# Side-chain choices in a minibinder for an Anaerococcus acyl carrier protein

The target is acyl carrier protein from Anaerococcus, or possibly one domain of it.

Target sequence: MKVRKPINLSWLVEKWTLIDEDSYLKNMWLNTESLDFIRINKEIQTAEDIEENYIDIDADVENFLLLPTADELDSQRLREAFVASLDRHQRDNFLDNYEGIAPREEFLDIVYEQGLEGQWNSFRDKAAADILLTWALEESIPVNKDMETININKL

Starting minibinder sequence: SVELSARQRIAYAKDARYIAHNRGEEPPPVDLDRFDLEELEYFKRFLEFEGAEYTGQEDFHAAVEAKIRELR

Predicted structure:
Amino acid sequence: MKVRKPINLSWLVEKWTLIDEDSYLKNMWLNTESLDFIRINKEIQTAEDIEENYIDIDADVENFLLLPTADELDSQRLREAFVASLDRHQRDNFLDNYEGIAPREEFLDIVYEQGLEGQWNSFRDKAAADILLTWALEESIPVNKDMETININKL
Amino acid sequence: SVELSARQRIAYAKDARYIAHNRGEEPPPVDLDRFDLEELEYFKRFLEFEGAEYTGQEDFHAAVEAKIRELR
């Protein structure tokens, strides 16, 4: 069994949530020893670039793991859960601006207009933390749980 | 040799096919019999997340779906 230095959950969340939310054709490989990333993104990389990235992954395959893909955090359910988590006055103001499911851009405009950026970012990060902690347990990666998690599927 | 997880095996298999497709080469076959139902469902979701029609993998996506139906 390989003994590894624990990775801070907050660090994983920071790195994973910096992924461009508008890109659907990407995945990330984490080197658990060096803490370097290799990104595979078919929107901006050529097939040659991608092959070269896999050569680098293969050269250290025992340490490279694939992070959860962005779709593993359901964006629509996340937004719905966030709105449901607000107090009544905040939720009422929010819901006056859309019926149920809002497109991401309109949702974020309302978050900004209502001064809820901090609450939204914290809620999103906690939901991402739950996904990443579950992944780390599955992959036997030691993680220092230095932040709260929220399982949005249990709300 | 290193034992790969299902996530790793799936990523390698789908992207080897993508690379071959972009070179105009015959994509390497993937033995779907080596995956159980749960792994095939993940395979399907990963292909859908990437947009199989955008990566030239529509036929492969259909083959994964057909295998899932066979096992259900």

All structures and outcomes here come from computation, and none has been measured in an experiment.

## The end of helix 1 and the face of helix 2

What does p.Asn22Leu/p.Phe46Gln, with one substitution in each of the binder's first two helices, do to the starting design?

Result: The candidate ranks higher and becomes the baseline, the design on which further substitutions are made. Leu22 rests against target Ala47, as asparagine does. Gln46 trades the phenyl ring's packing against target Asn27, Leu66 and Thr69 for hydrogen bonds to Thr69 and Asp71. An amide plausibly suits these polar partners, but either substitution could account for the gain.

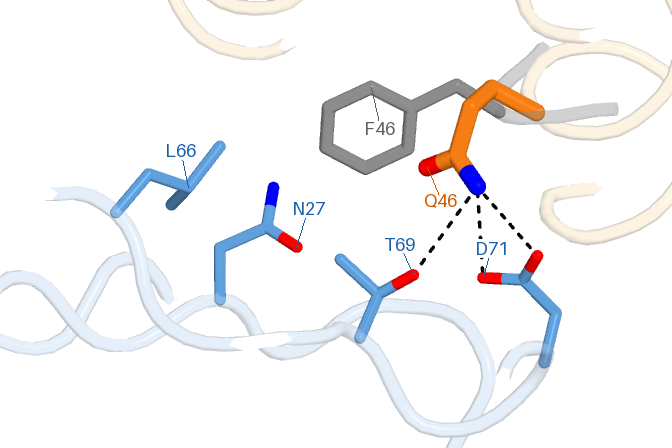
Binder p.Phe46Gln beside target Asn27, Leu66, Thr69 and Asp71, with the old side chain gray, the new one orange and target residues blue. The close-ups each come from a single predicted structure, whose polar contacts are dashed; only those that persist from model to model count as bonds in the text.

How does p.Tyr18Asp/p.Gln46Ser, which shortens a side chain in each helix, compare?

Result: Predicted affinity falls sharply, and the baseline stays. Asp18 forms a salt bridge with target Lys42 but lacks tyrosine's contact with Ile50. Ser46 only grazes target Asp71, losing glutamine's hydrogen bonds. The new charge pair apparently cannot make up for the lost reach.

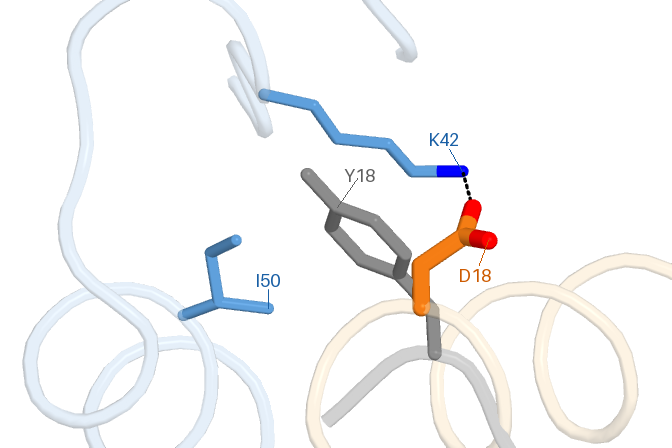
Binder p.Tyr18Asp with target Lys42 and Ile50.

What follows from p.Arg23Ala, at the end of helix 1?

Result: This candidate is inferior by the score and is set aside. Arg23 forms salt bridges with target Glu48 and Glu51, whereas alanine makes no lasting contact. This acidic patch seems to favor a positive partner.

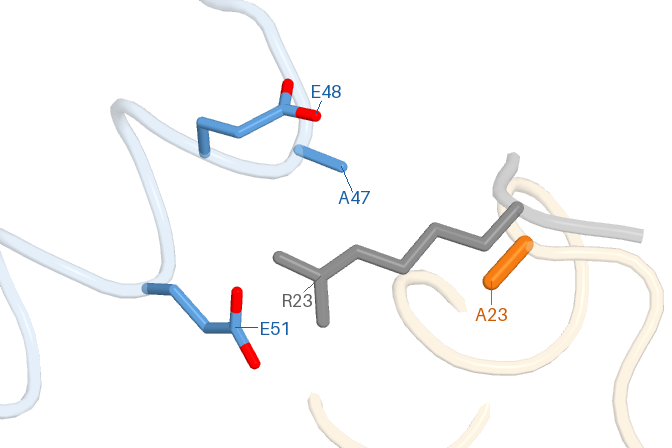
Binder p.Arg23Ala with target Ala47, Glu48 and Glu51.

Where does p.Ile19Leu/p.Glu50Tyr, spanning helices 1 and 2, place?

Result: It ranks far lower, and neither substitution is kept. Leu19 retains contact with target Ile50 and Glu51 and adds Ala47. Tyr50 hydrogen-bonds to target Asn27 and still touches Lys42, but glutamate's salt bridge to that lysine and its contact with Leu25 disappear. Losing the charge may be costly, though the altered branching at position 19 could also matter.

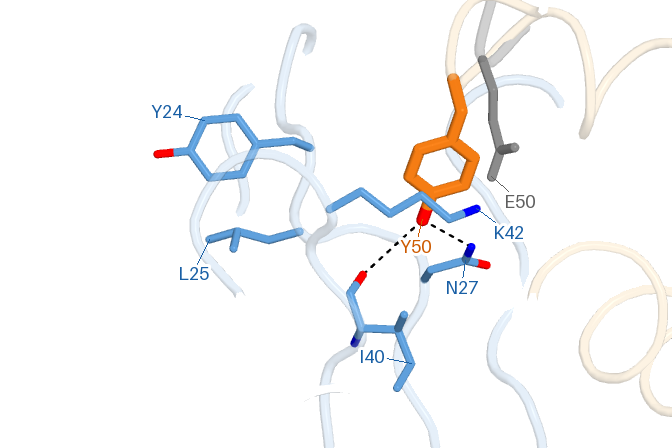
Binder p.Glu50Tyr with target Tyr24, Leu25, Asn27, Ile40 and Lys42.

## Along helix 1

What happens when p.Gln8Ile puts a hydrophobic side chain early in helix 1?

Result: The modelled interface deteriorates greatly, so Gln8 stays. Both residues lie against target Trp29, but only glutamine hydrogen-bonds to the backbone of target Phe64. Binder Val2 also loses target Val61 and Glu62, and binder Tyr12 loses its hydrogen bond to target Asp58. The amide may help seat this whole end of the binder.

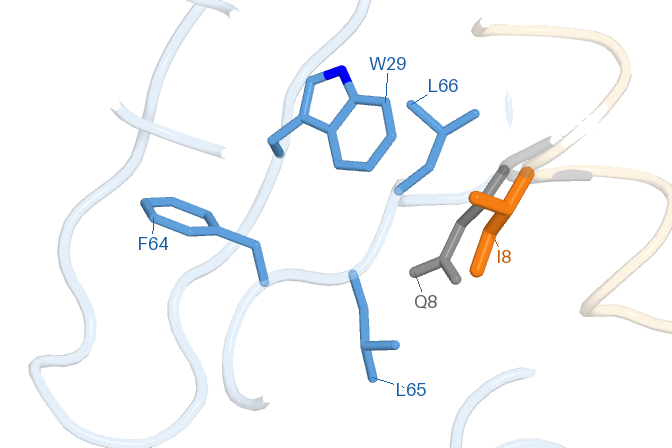
Binder p.Gln8Ile with target Trp29, Phe64, Leu65 and Leu66.

How does p.Arg23Lys, exchanging one positive residue for another at the helix's far end, fare?

Result: The prediction is essentially level, and the baseline keeps arginine. Lysine preserves the salt bridge to target Glu51, though not the one to Glu48. Taken with the alanine candidate, this suggests that a positive charge near Glu51 matters more than which residue supplies it.

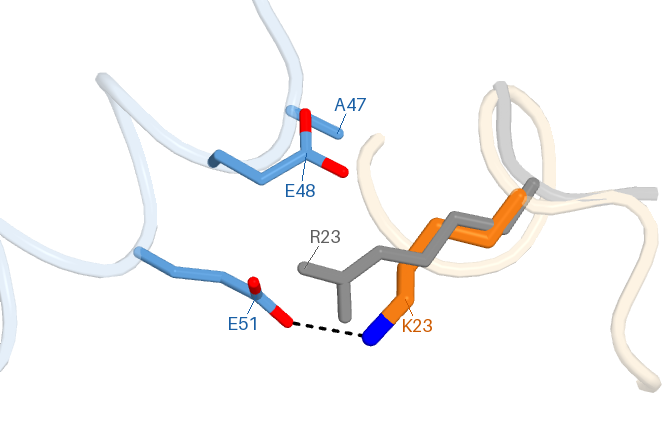
Binder p.Arg23Lys with target Ala47, Glu48 and Glu51.

What is the effect of p.Ala11Ile, which adds bulk within helix 1?

Result: The candidate comes out behind in the prediction and is dropped. Ala11 only brushes target Trp29, Tyr54 and Leu66. Isoleucine settles against Leu66, but neighboring binder Tyr12 loses its packing and hydrogen bond with target Asp58. The branched side chain may nudge the helix out of place.

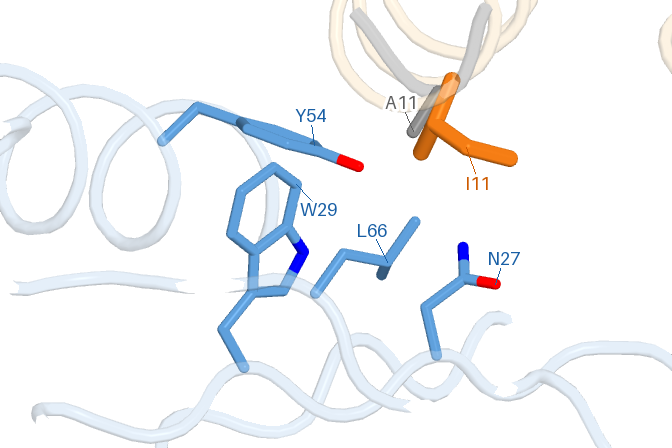
Binder p.Ala11Ile with target Asn27, Trp29, Tyr54 and Leu66.

## Around target Leu66 and Thr69

What does p.Tyr42Arg, in the binder's helix 2, do to the ranking?

Result: The candidate is superior by the score and becomes the baseline. Tyrosine merely skims target Thr69, Asp71 and Glu72, and arginine holds no stable contact, so direct interactions do not explain the gain. Elsewhere, binder Arg7 meets target Pro68, while binder Gln8 touches target Leu65 and hydrogen-bonds to the Leu66 backbone. A positive charge near the acidic residues might help from a distance.

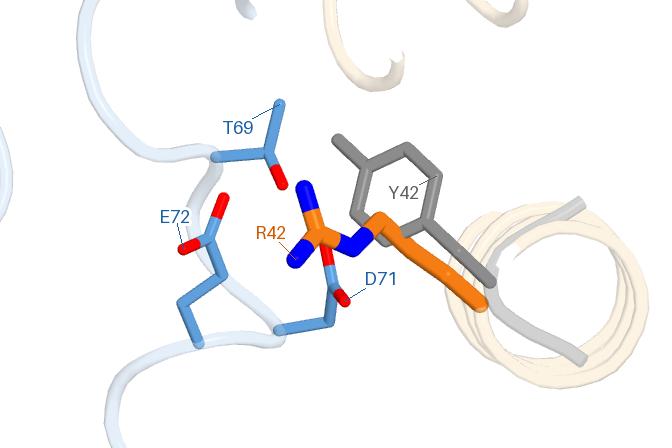
Binder p.Tyr42Arg with target Thr69, Asp71 and Glu72.

How does an aromatic ring in helix 1, p.Ala11Phe, compare with this baseline?

Result: Predicted affinity falls, and alanine remains. Phenylalanine reaches target Asn27, Leu66 and Thr69. Binder Arg7 gains hydrogen bonds to the target backbone and binder Arg42 pairs with target Glu72, yet the contacts that Arg7 and Gln8 gained in the previous candidate vanish. As with isoleucine, extra bulk seems to disturb the neighbors.

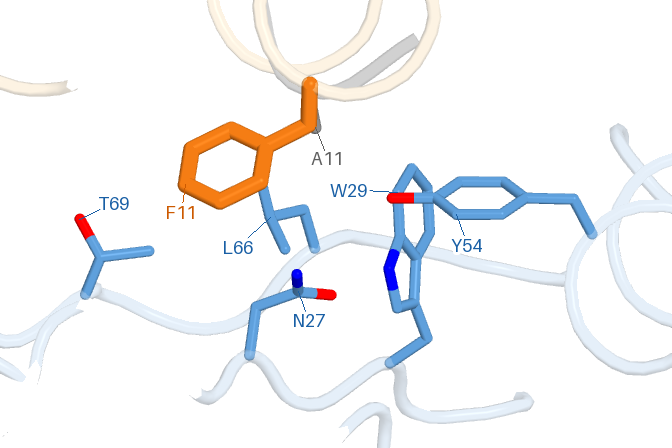
Binder p.Ala11Phe with target Asn27, Trp29, Tyr54, Leu66 and Thr69.

## Near target Leu25 and Lys42

What comes of p.Tyr54Lys/p.Phe60Leu, in a binder loop and helix 3 respectively?

Result: The modelled interface improves, and both substitutions join the baseline. Neither original residue contacts the target consistently, nor does Leu60, and Lys54 only grazes target Leu25. Binder Gln8 even loses its contact with target Leu65. The contacts leave this gain unexplained.

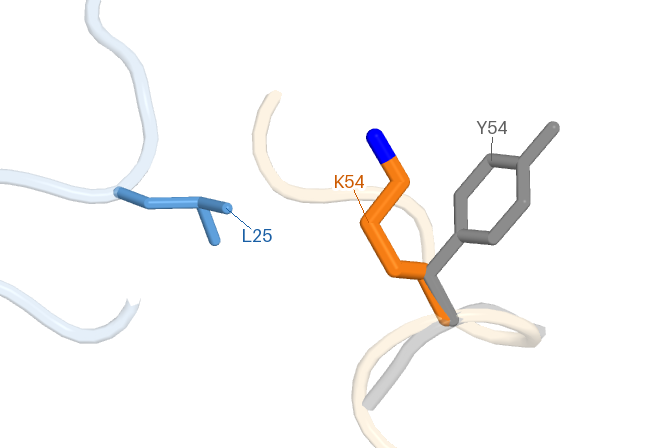
Binder p.Tyr54Lys with target Leu25.

Where does p.Gln46Phe/p.Glu50Gln, both in helix 2, leave the design?

Result: It comes out far behind in the prediction, and the baseline holds. Phe46 still touches target Asp71 but cannot make glutamine's hydrogen bond to Thr69. Gln50 lies against target Tyr24 instead of Leu25 and has no charge to pair with Lys42. Each substitution removes a polar interaction, and their costs cannot be separated.

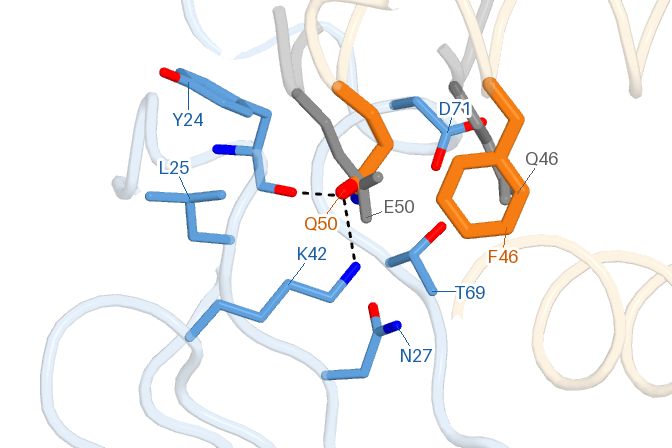
Binder p.Gln46Phe/p.Glu50Gln with target Tyr24, Leu25, Asn27, Lys42, Thr69 and Asp71.

What if p.Asp15Asn/p.Gln46Glu removes a negative charge from helix 1 and adds one to helix 2?

Result: The candidate ranks much lower and is not kept. Asn15 touches target Trp29 and Tyr54 but lacks aspartate's salt bridge to Lys42 and hydrogen bond to Tyr54. Glu46 loses hold of target Thr69 and Asp71, perhaps repelled by the latter. Contacts shift elsewhere too, with binder Ser5 and Arg7 gaining interactions around target Trp135, Glu138 and Glu139.

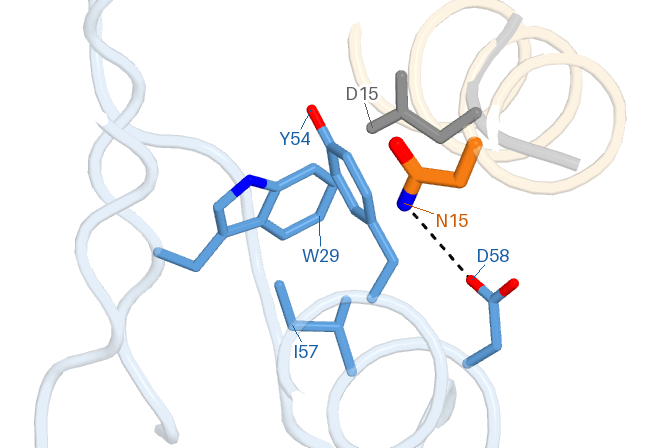
Binder p.Asp15Asn with target Trp29, Tyr54, Ile57 and Asp58, the old binder overlaid on the new pose.

How does p.Phe49Gln/p.Glu50Trp, which moves aromatic character one step along helix 2, fare?

Result: By the score it is inferior, so both original residues stay. Gln49 keeps only a faint trace of phenylalanine's packing against target Tyr24 and Asp71. Trp50 contacts target Tyr24 and Lys42 and hydrogen-bonds to the Tyr24 backbone, but forfeits the salt bridge. The new ring apparently does not repay the combined losses.

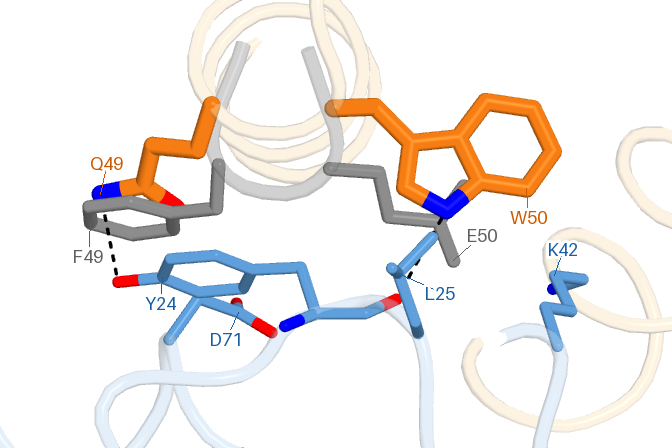
Binder p.Phe49Gln/p.Glu50Trp with target Tyr24, Leu25, Lys42 and Asp71.

## Facing the target's helical surface

What does p.Val2Tyr/p.Ile19Tyr, in the binder's opening loop and helix 1, bring?

Result: Predicted affinity falls steeply, leaving the baseline unchanged. Tyr2 touches target Val61 and Glu62, just as valine does. Tyr19 reaches target Ala47 and hydrogen-bonds to Glu51, but gives up isoleucine's hydrophobic contact with Ile50. One or both rings may be too large for their sites.

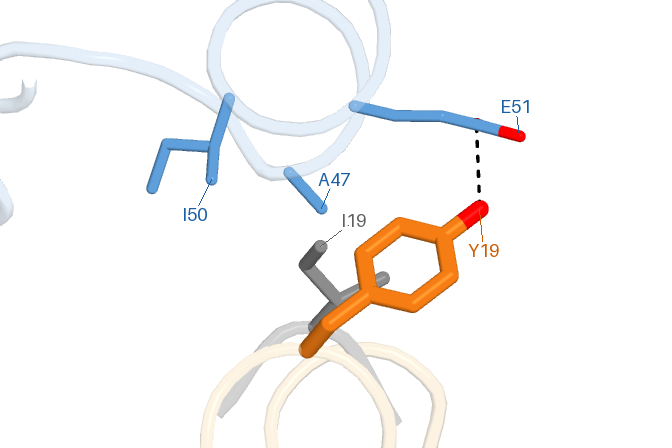
Binder p.Ile19Tyr with target Ala47, Ile50 and Glu51.

What happens when p.Gln8Ala/p.Asp15Leu makes two helix 1 positions nonpolar?

Result: The modelled interface deteriorates, and the pair is discarded. Gln8's contacts with target Trp29 and Leu66 are gone, as are Asp15's with target Lys42 and Tyr54. The binder adopts a different pose, with Leu15 against target Phe123 and Ile150 and Ala8 skimming Glu72 and Ile131. The original polar groups probably help specify where it docks.

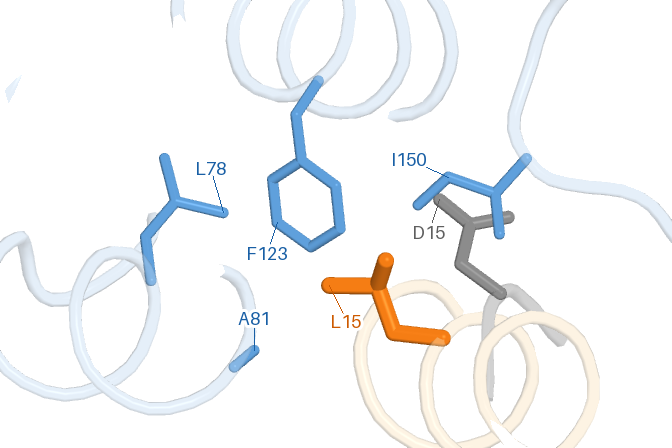
Binder p.Asp15Leu with target Leu78, Ala81, Phe123 and Ile150, the old binder overlaid on the new pose.

How does p.Ile19Phe/p.Arg45Lys, in helices 1 and 2, compare?

Result: This candidate ranks far lower and is not carried forward. Phe19 adds target Ala47 and Tyr54 to isoleucine's partners, but binder Tyr18 loses target Ile50. Lys45 lacks arginine's salt bridge to target Asp71, and binder Gln46 also loses its packing there. Crowding at position 19, shorter reach at 45, or both could be responsible.

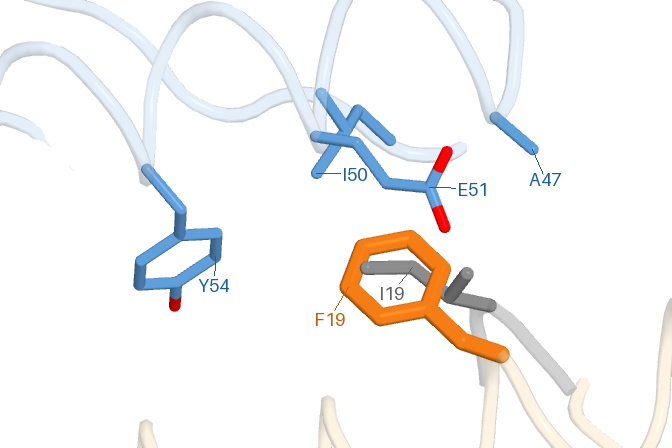
Binder p.Ile19Phe with target Ala47, Ile50, Glu51 and Tyr54.

## The whole interface

The best design in the series carries p.Asn22Leu/p.Tyr42Arg/p.Phe46Gln/p.Tyr54Lys/p.Phe60Leu. It ranks far higher than the start, and its interface is predicted with confidence.

Final sequence: SVELSARQRIAYAKDARYIAHLRGEEPPPVDLDRFDLEELERFKRQLEFEGAEKTGQEDLHAAVEAKIRELR

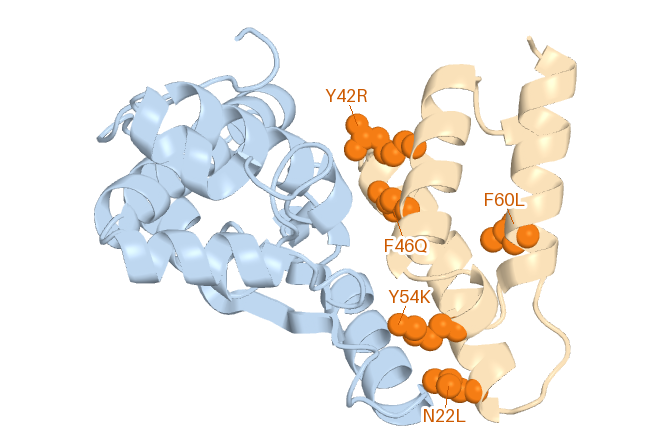
The final complex, with the target pale blue, the binder pale orange and side chains that differ from the start as orange spheres.

Along binder helix 1, the predictions favor polar groups with specific partners: glutamine at 8 for the target backbone near Leu66, aspartate at 15 for target Lys42 and Tyr54, and arginine or lysine at 23 for target Glu51. Binder Tyr12, never itself varied, links target Trp29, Tyr54 and Asp58. Binder Tyr18, Ile19 and Leu22 cover the surface around target Ala47 and Ile50, while position 11 does best when small.

On helix 2, the favored set is Arg45 for target Asp71, Gln46 for target Thr69, Phe49 against target Tyr24 and Glu50 for target Lys42, although the evidence for these, as for positions 15, 18, 19 and 22, comes from paired substitutions. Arginine is preferred to tyrosine at binder position 42, and Lys54 with Leu60 helps as a pair, despite little direct contact.

The predictions argue against bulk at binder position 11, aromatic rings at 19, nonpolar replacements at 8 and 15, and removing the charges at 15, 23 and 50. They generally favor keeping a matched salt bridge or hydrogen bond over trading it for extra packing.